The target is the ribosome maturation factor RimM from Burkholderiales.

Target sequence: MVRSARPARERVPLKIGAEARRAAGTRAEQVLAPVTDAPDDLVELGYIGDAYGIRGWIKVQPHTGEGESLLSADCWYFRRPGESTYTKADVMFSRAHSGTVVAQLRGSDNRTAAEALKGLQVWVPRSAFPSAGDDEFYWVDLIGAQVTNLQDESLGKVVGLLDNGVHTVLRVAYESPAADDKPAKTAERLIPFVGQYVQTVDVDAGRIVVDWGLDY

Starting minibinder sequence: REIIAKEEKYKLFGEIMEIAMKLSEKNPKLDKYYDKLYDLLFKAKKNPKYRGEAFEAFEEMLKKAKQ

Here is the predicted structure of the unmutated complex.
């Protein structure tokens, strides 16, 4: 028998198979509060996987391997893929666990409630991220930055990052002009995000200066 | 002076609560200790004056778990 503390009132009879499964769907609505004016700086940080234990904790798989912005936030926002509206919940407790974040949301107090949350995207406002240290930069702040070299030549715009197991690498998109009856197309430069090549990063200006040539 | 930075303190509270959750799953007699600790730890996140009580509740639960 899986044992948990009972609330002050017992309300549910035993042996409620099909109704329990349908009630699991509506338990997500009991945990998640609707949001009409979502913050304009929400960043998708991961998604909810399986329930963790029997007391309503969930596993969150971070999109990056760090999860620190998830751990620092007192409130998470949620959305299903393809939906336009958010919900939110208070984060009662969270901790890093084997490359995931485990957490308990307010109102998610049993496994059925936690299982109803599976598949939700987890979003946190950028303003709620911990302050970065010197020479530390969030990936979300680097995407969209204009990249120039030491000769003040444009190399393109950061459209993403890669982790090659040793370094972070900027994916810098630029337009390759039409040539030889071929249409213009987007190409990418792969620039290692390391001090040898990166001279300055100005997040507020959206600008990165690198020691990198146009023909690299 | 606080011994643990703010971020480390929040991480410690999550660690304590996860340990307590696992202990209570193994031994239902710990359910009331889990509930007390949960309440005190959440209060301690909001107000440092509850940290002493929260830590004592955790030690009490650990002691009971050894019986």
């Amino acid at each position: 028998m899986v044992r948990s503390a009972r609330p002050a009132r017992e309300r549910v009879p035993l042996k409620i198979g099909a109704e329990a499964r349908r009630a699991a769907g509506t338990r997500a609505e009991q945990v998640l509060a609707p949001v009409t004016d979502a913050p304009d700086d929400l960043v998708e940080l991961g998604y909810i996987g399986d329930a963790y234990g029997i007391r309503g904790w969930i596993k969150v798989q971070p999109h990056t391997g760090e999860g620190e912005s998830l751990l620092s936030a007192d409130c998470w926002y949620f959305r299903r893929p393809g939906e336009s509206t958010y919900t939110k919940a208070d984060v009662m407790f969270s901790r890093a666990h084997s490359g995931t974040v485990v957490a308990q949301l307010r109102g998610s107090d049993n496994r059925t409630a936690a299982e109803a949350l599976k598949g939700l995207q987890v979003w946190v406002p950028r303003s709620a991220f911990p302050s970065a240290g010197d020479d530390e930069f969030y990936w979300v702040d680097l995407i969209g930055a204009q990249v120039t070299n030491l000769q003040d030549e444009s190399l393109g715009k950061v459209v993403g990052l890669l982790d090659n197991g040793v370094h972070t690498v900027l994916r810098v998109a630029y337009e390759s002009p039409a040539a030889d009856d071929k249409p213009a197309k987007t190409a990418e430069r792969l620039i290692p995000f390391v001090g040898q090549y990166v001279q300055t990063v100005d997040v507020d200006a959206g600008r990165i200066v690198v020691d990198w040539g146009l023909d690299y | 002076r606080e011994i643990i930075a703010k971020e480390e303190k929040y991480k410690l509270f999550g660690e304590i609560m996860e340990i307590a959750m696992k202990l209570s799953e193994k031994n239902p007699k710990l359910d009331k200790y889990y509930d007390k600790l949960y309440d005190l730890l959440f209060k301690a996140k909001k107000n440092p004056k509850y940290r002493g009580e929260a830590f004592e509740a955790f030690e009490e639960m650990l002691k009971k778990a050894k019986q």

All structures here, and the direction of every change in binding, are computational predictions that no measurement has confirmed.

## Design 1: p.Glu18Phe

The replacement p.Glu18Phe, in the binder's first helix, is predicted to boost binding and gives the new working design. The glutamate lies against target Tyr52, Trp57 and Arg95, with a hydrogen bond to Tyr52 and a salt bridge to Arg95. Phenylalanine gives up those polar bonds but keeps the same neighbours and also reaches target His97 and Val102. A broad ring probably covers this partly aromatic patch better than a carboxylate can. The binder also shifts, bringing its Arg1 against target Asp135 and letting its Tyr34 hydrogen-bond to target Trp57.

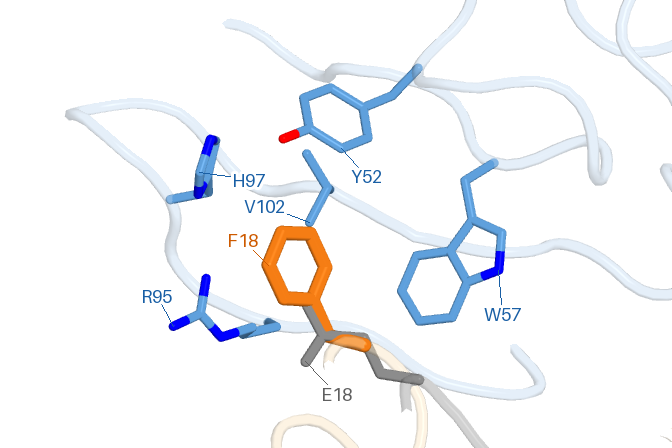
The p.Glu18Phe site, with the old side chain in gray, the new one in orange and target Tyr52, Trp57, Arg95, His97 and Val102 in blue. Dashes in these pictures mark polar contacts in a single prediction; only those that persist from model to model count as bonds in the text.

## Design 2: p.Phe42Leu

In the second helix, p.Phe42Leu leaves predicted binding about the same, so the working design stands. Although the binder moves, leucine touches target Met92 and Phe93 as phenylalanine does. This hydrophobic contact apparently does not require an aromatic ring.

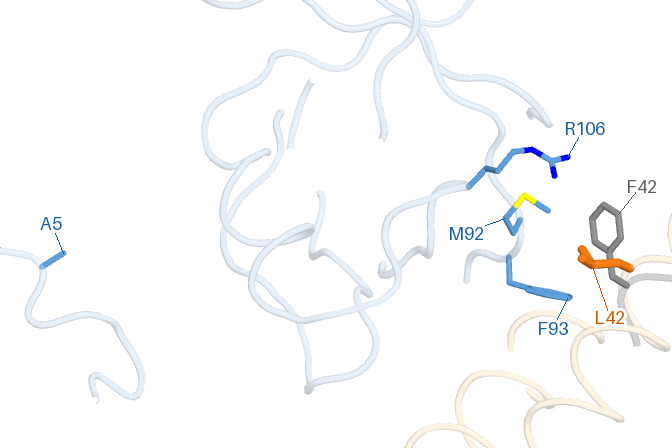
The p.Phe42Leu site beside target Met92, Phe93 and Arg106.

## Design 3: p.Glu25His

With p.Glu25His, the binder underperforms the working design in silico, and the replacement is dropped. Binder Glu25, in the first helix, rests against target loop residues Gly53 and Ile54 and hydrogen-bonds to the Ile54 backbone. The histidine variant cannot be placed reliably, so its contacts are unknown. Loss of the backbone bond is only a possible explanation.

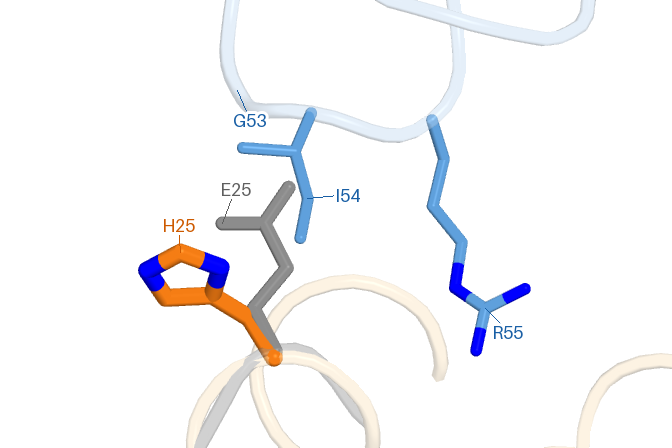
The p.Glu25His variant laid onto the earlier design's pose, near target Gly53, Ile54 and Arg55.

## Design 4: p.Phe18Met

The replacement p.Phe18Met is predicted to diminish binding and is not kept. Methionine still meets target Tyr52, Arg95 and His97, but lacks the ring's contacts with Trp57 and Val102. Binder Phe42 also loses touch with target Phe93. A slender, flexible chain seems to fill the patch less completely than a flat ring.

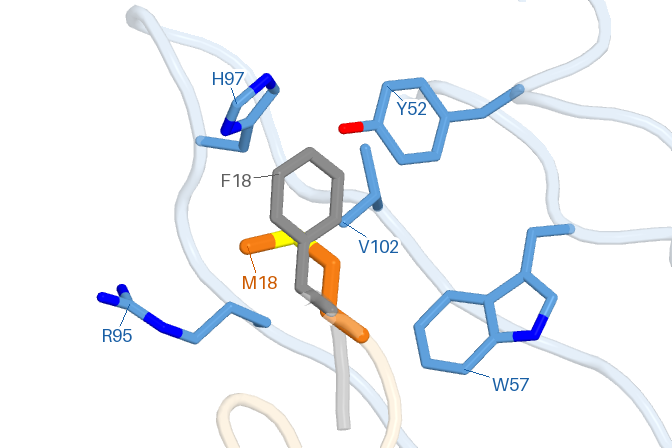
A view of p.Phe18Met among target Tyr52, Trp57, Arg95, His97 and Val102.

## Design 5: p.Phe18Ile

The design carrying p.Phe18Ile underperforms in silico, so binder Phe18 stays. Isoleucine retains target Tyr52, Trp57 and Arg95 but misses His97 and Val102. As the binder shifts, its Ile3 leaves target Phe193, its Glu25 leaves target Gly53, and its Tyr34 loses the hydrogen bond to target Trp57. Together with methionine, this suggests that position 18 needs reach and shape as well as hydrophobicity.

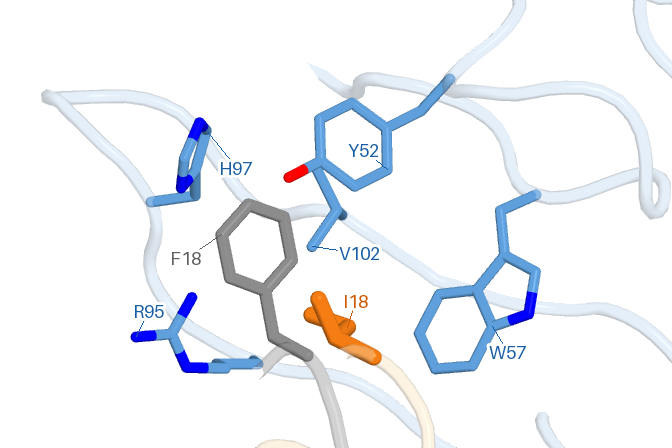
A view of p.Phe18Ile among target Tyr52, Trp57, Arg95, His97 and Val102.

## Design 6: p.Lys22Glu

Reversing a charge in the first helix with p.Lys22Glu gives a binder that outperforms the working design in silico and takes its place. Lysine only grazes target Tyr52, whereas glutamate hydrogen-bonds to it in a shifted pose. A carboxylate is a good acceptor for a tyrosine hydroxyl, which may explain the gain. Target Tyr52 now has a polar partner as well as the ring of binder Phe18.

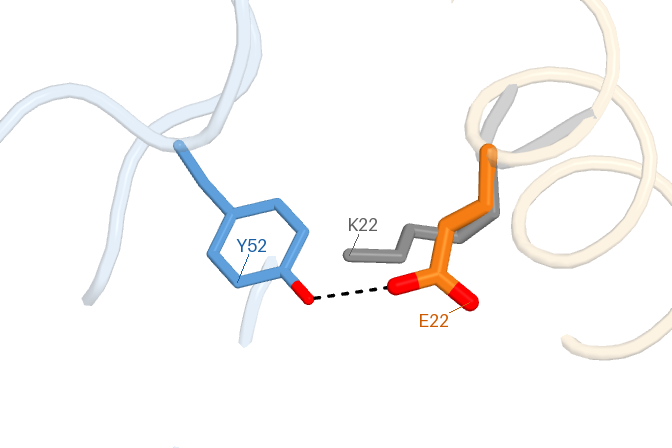
The p.Lys22Glu site and target Tyr52, with the old binder laid onto the new pose.

## Design 7: p.Phe18Glu + p.Phe42Ala

Together, p.Phe18Glu + p.Phe42Ala are predicted to diminish binding greatly, and neither is kept. Glutamate hydrogen-bonds to target Tyr52 and His97 and forms a salt bridge with Arg95, but loses the ring's contacts with Trp57 and Val102. Alanine scarcely reaches target Met92 and Phe93.

Elsewhere, binder Met21 leaves target Trp57, and binder Tyr38 loses its hydrogen bond to target Gln104. Binder Lys45 gains a bond to the backbone of target Val91, while binder Lys46 comes near the similarly charged target Arg106. The added polar bonds apparently cannot make up for thinner hydrophobic packing, though each replacement's share is unknown.

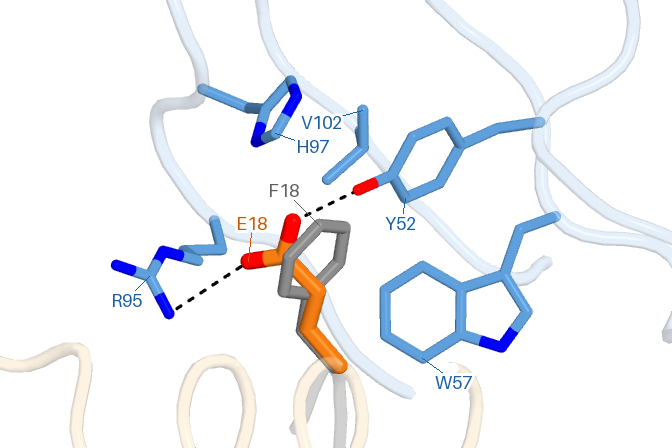
The p.Phe18Glu site with target Tyr52, Trp57, Arg95, His97 and Val102, the old binder laid onto the new pose.

## Design 8: p.Ile3Glu

Near the binder's N terminus, p.Ile3Glu makes no appreciable difference in silico and is not carried forward. The loop isoleucine touches target Asp135 and Val198, while glutamate finds no lasting partner. The pose changes, and binder Lys6 parts from target Glu136. These contacts therefore seem to contribute little.

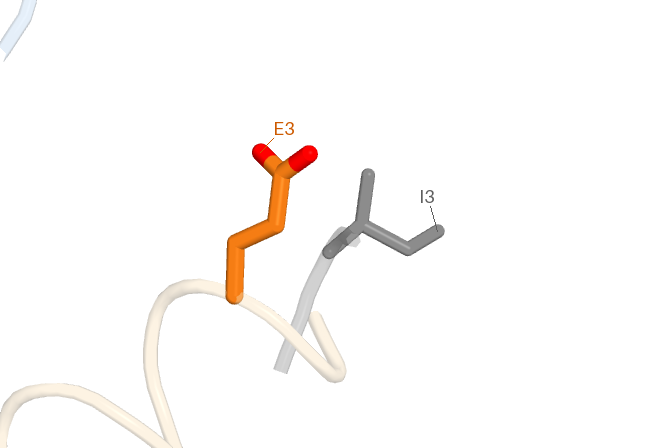
The p.Ile3Glu site, with the old binder laid onto the new pose and no target residue near enough to draw.

## Design 9: p.Glu25Asp + p.Phe42Val

The pair p.Glu25Asp + p.Phe42Val is predicted to boost binding, and both enter the working design. Aspartate preserves glutamate's contacts with target Gly53 and Ile54, including the backbone hydrogen bond, and valine still meets target Met92 and Phe93. The binder resettles, with its Tyr34 replacing its Tyr38 as the hydrogen-bond partner of target Gln104. Binder Ile3 and Lys6 leave target Val198 and Glu136, respectively. Smaller side chains may let the helices sit more comfortably, but the contacts neither explain the gain clearly nor assign it to one replacement.

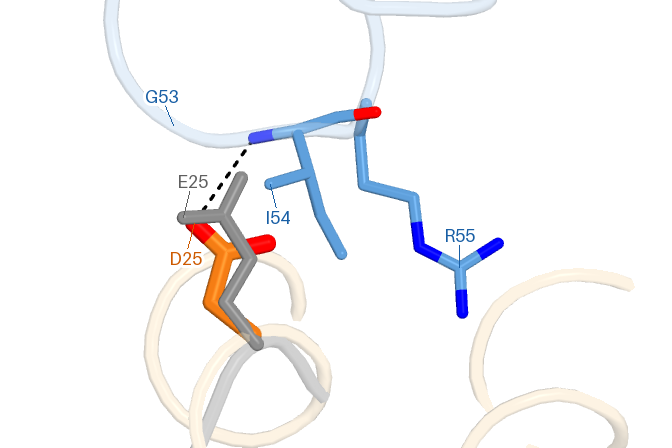
The p.Glu25Asp site beside target Gly53, Ile54 and Arg55, with the old binder laid onto the new pose.

## Design 10: p.Arg1Tyr + p.Ile4Leu + p.Glu15Arg

With p.Arg1Tyr + p.Ile4Leu + p.Glu15Arg, predicted binding is essentially unchanged, and the working design stays. In the binder's terminal loop, Arg1 brushes target Glu136 and Asp163, and Ile4 rests on target Tyr138; neither successor holds a contact. In the first helix, Arg15 still lies against target Arg95 but cannot form glutamate's salt bridge. That bridge looks dispensable, unless the other replacements mask its loss.

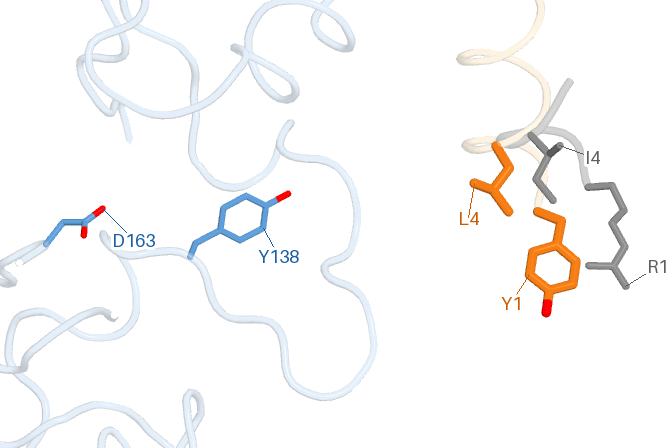
The p.Arg1Tyr + p.Ile4Leu sites with target Tyr138 and Asp163.

## Design 11: p.Tyr10Lys

A binder with p.Tyr10Lys, in the first helix, outperforms in silico and becomes the working design. Tyrosine makes only glancing contact with target Asp74 and Ser94. Lysine lies along target Ser72, hydrogen-bonds to the backbones of Leu71, Ser72 and Ala73, and forms a salt bridge with Asp74. Its positive tip probably suits this spot, where a target helix ends and backbone carbonyls lie beside an acidic side chain. In the adjusted pose, binder Tyr38 touches target Gln104, and binder Tyr34 loses its bond to that residue.

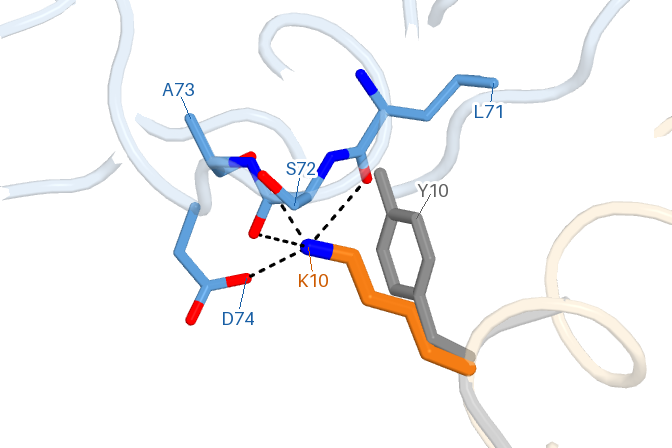
The p.Tyr10Lys site with target Leu71, Ser72, Ala73 and Asp74, the old binder laid onto the new pose.

## Design 12: p.Asp31Ala

In the second helix, p.Asp31Ala is about neutral in silico and is not adopted here. Aspartate forms a salt bridge with target Arg55, which alanine hardly reaches. Charged groups give up favorable interactions with water when they pair, which may be why this bridge offers little net benefit.

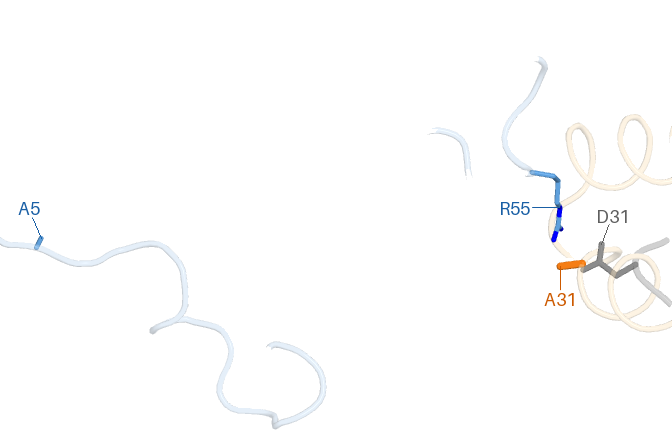
The p.Asp31Ala site with target Ala5 and Arg55.

## Design 13: p.Ile3Tyr + p.Glu7Pro + p.Asp25Phe

The combination p.Ile3Tyr + p.Glu7Pro + p.Asp25Phe underperforms by a wide margin in silico and is discarded. Binder positions 3 and 7 have no persistent target contact before or after. In a shifted pose, binder Phe25 touches target Ile54 but loses aspartate's backbone hydrogen bond and its contact with Gly53. That loss is a plausible cause, but proline could also disturb the first helix, and the effects cannot be separated.

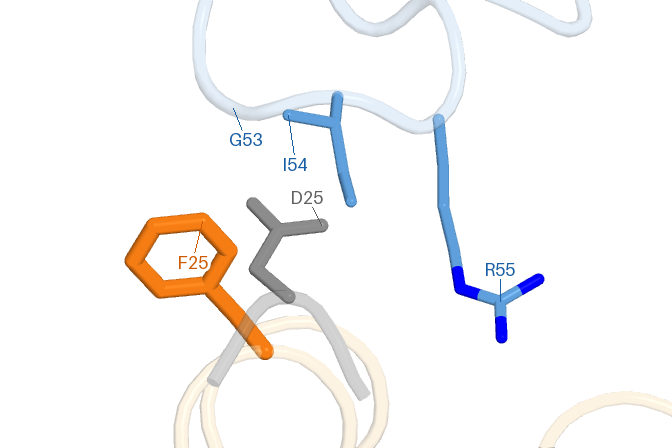
The p.Asp25Phe site beside target Gly53, Ile54 and Arg55.

## Design 14: p.Met21Arg

In the first helix, p.Met21Arg is predicted to diminish binding sharply, so methionine stays. Both side chains contact target Tyr52, Arg55 and Trp57, and binder Tyr34 even gains a hydrogen bond to target Gln104. The contacts alone thus do not explain the drop. A likely cost is placing a positive charge in a sheltered site beside target Arg55.

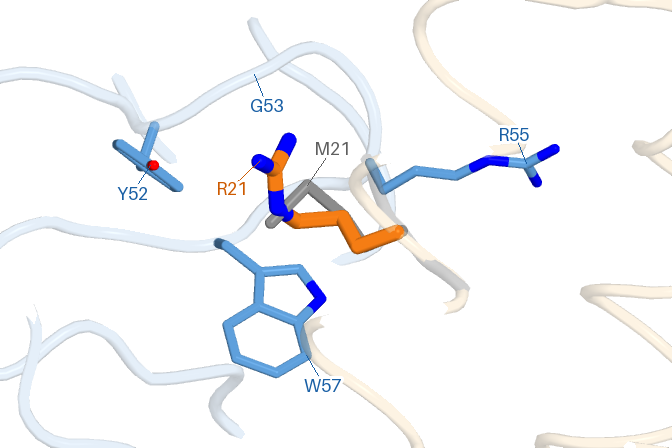
A view of p.Met21Arg among target Tyr52, Gly53, Arg55 and Trp57.

## Design 15: p.Ala5Asn + p.Ser24Ala + p.Asp31Ala

With p.Ala5Asn + p.Ser24Ala + p.Asp31Ala, the binder outperforms the working design in silico, and all three replacements are carried forward. Its loop position 5 has no stable target partner in either form. Binder Ser24 hydrogen-bonds to target Arg55, whereas Ala24 nestles against that arginine and bonds to it through the binder backbone. Target Arg55 also loses its salt bridges to binder Asp31 and Asp35 and gains one to binder Asp25.

The arginine may be better accommodated by the first helix. Since p.Asp31Ala alone is neutral, the gain presumably involves the other replacements or the combination.

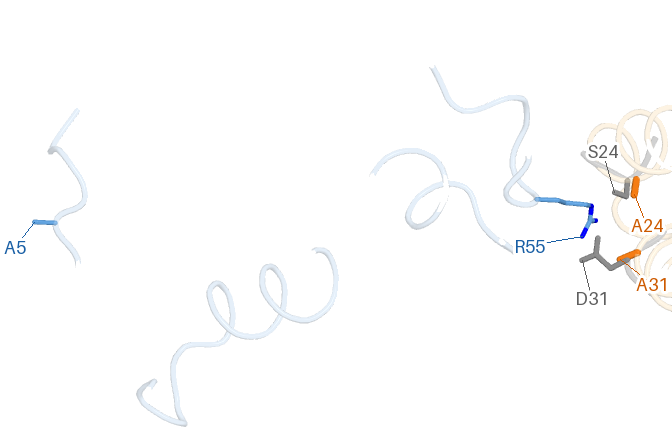
The p.Ser24Ala + p.Asp31Ala sites with target Ala5 and Arg55.

## Design 16: p.Lys10Arg

The replacement p.Lys10Arg roughly matches the working design in silico, and lysine is retained. Arginine keeps the salt bridge to target Asp74 and the contact with Ser72. It loses the contact with target Leu71 and bonds to the backbone of Ser72 instead of Ala73. Either long, positive hydrogen-bond donor seems to serve.

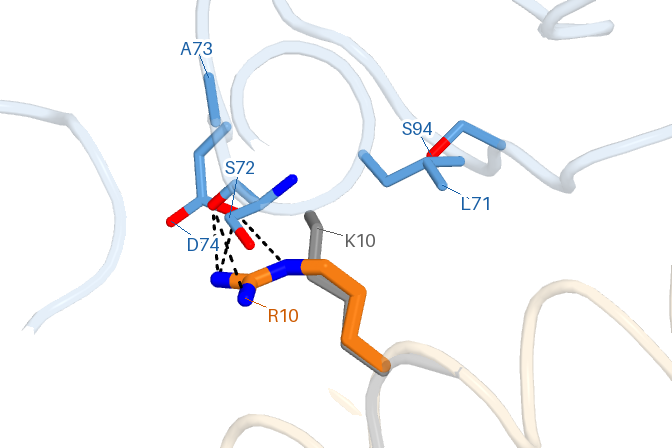
The p.Lys10Arg site near target Leu71, Ser72, Ala73, Asp74 and Ser94.

## Design 17: p.Lys10Ile + p.Met21Phe + p.Asp25Glu

Combining p.Lys10Ile + p.Met21Phe + p.Asp25Glu is predicted to diminish binding, so the working design is unchanged. Isoleucine only skims target Leu71 and Ser72, without lysine's bond to the Ala73 backbone or salt bridge to Asp74. Phenylalanine adds target Gly53 and Arg55 to methionine's contacts with Tyr52 and Trp57. Glutamate keeps aspartate's interactions with target Ile54 and Arg55 and also touches Gly53. Losing the lysine is the most visible cost, but the larger residues could also crowd the target loop.

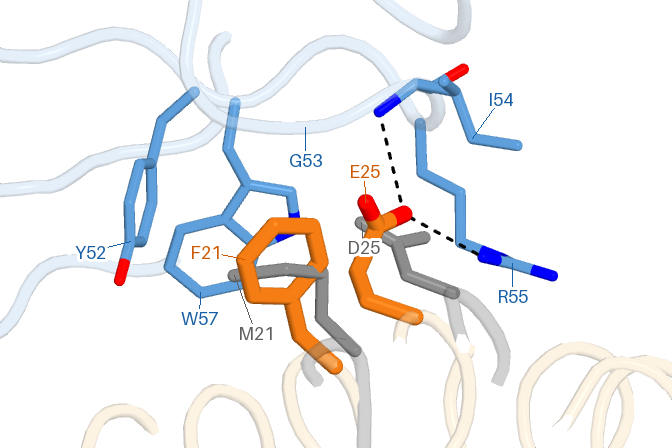
The p.Met21Phe + p.Asp25Glu sites with target Tyr52, Gly53, Ile54, Arg55 and Trp57.

## What the predictions favor

Design 15 is the best overall and far outperforms the starting binder in silico, with a confidently modelled interface. It carries p.Ala5Asn + p.Tyr10Lys + p.Glu18Phe + p.Lys22Glu + p.Ser24Ala + p.Glu25Asp + p.Asp31Ala + p.Phe42Val.

Final sequence: REIINKEEKKKLFGEIMFIAMELADKNPKLAKYYDKLYDLLVKAKKNPKYRGEAFEAFEEMLKKAKQ

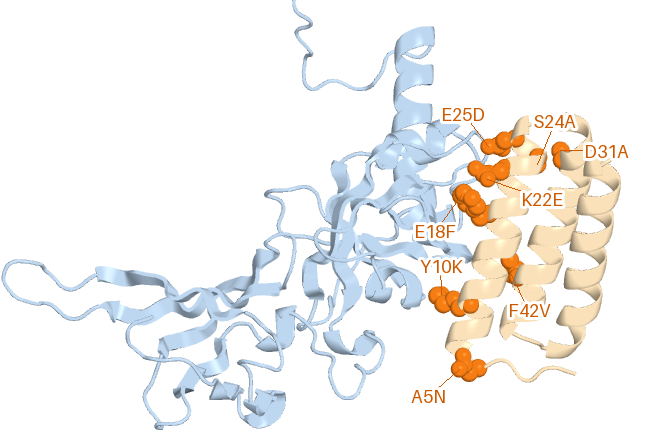
The whole final complex, with the target pale blue, the binder pale orange and side chains that differ from the start as orange spheres.

On the binder's first helix, the predictions favor a long, positive side chain at position 10 for target Asp74 and the nearby backbone. They favor phenylalanine at 18 for the patch spanning target Tyr52, Trp57, Arg95, His97 and Val102, and glutamate at 22 to bond with Tyr52. Single replacements support each choice. Uncharged methionine suits position 21, and a carboxylate at 25 suits the target's Ile54 backbone and Arg55. Alanine at 24, and aspartate over glutamate at 25, are supported only in combinations.

Binder Phe13, Met17, Tyr38, Leu41 and Val42 surround target Phe93, and position 42 appears to need only a moderately sized hydrophobic residue. Binder Tyr34, Tyr38 and Lys45 add hydrogen bonds to target Trp57, Gln104 and the Met92 backbone, respectively, though these binder positions are untested. The N-terminal loop contacts and the salt bridges from binder positions 15 and 31 seem to matter little.

The predictions argue against arginine at binder position 21, histidine at 25, and glutamate, methionine or isoleucine at 18. Less certainly, because the evidence comes from combinations, they also disfavor proline at 7, isoleucine at 10, phenylalanine at 25 and alanine at 42.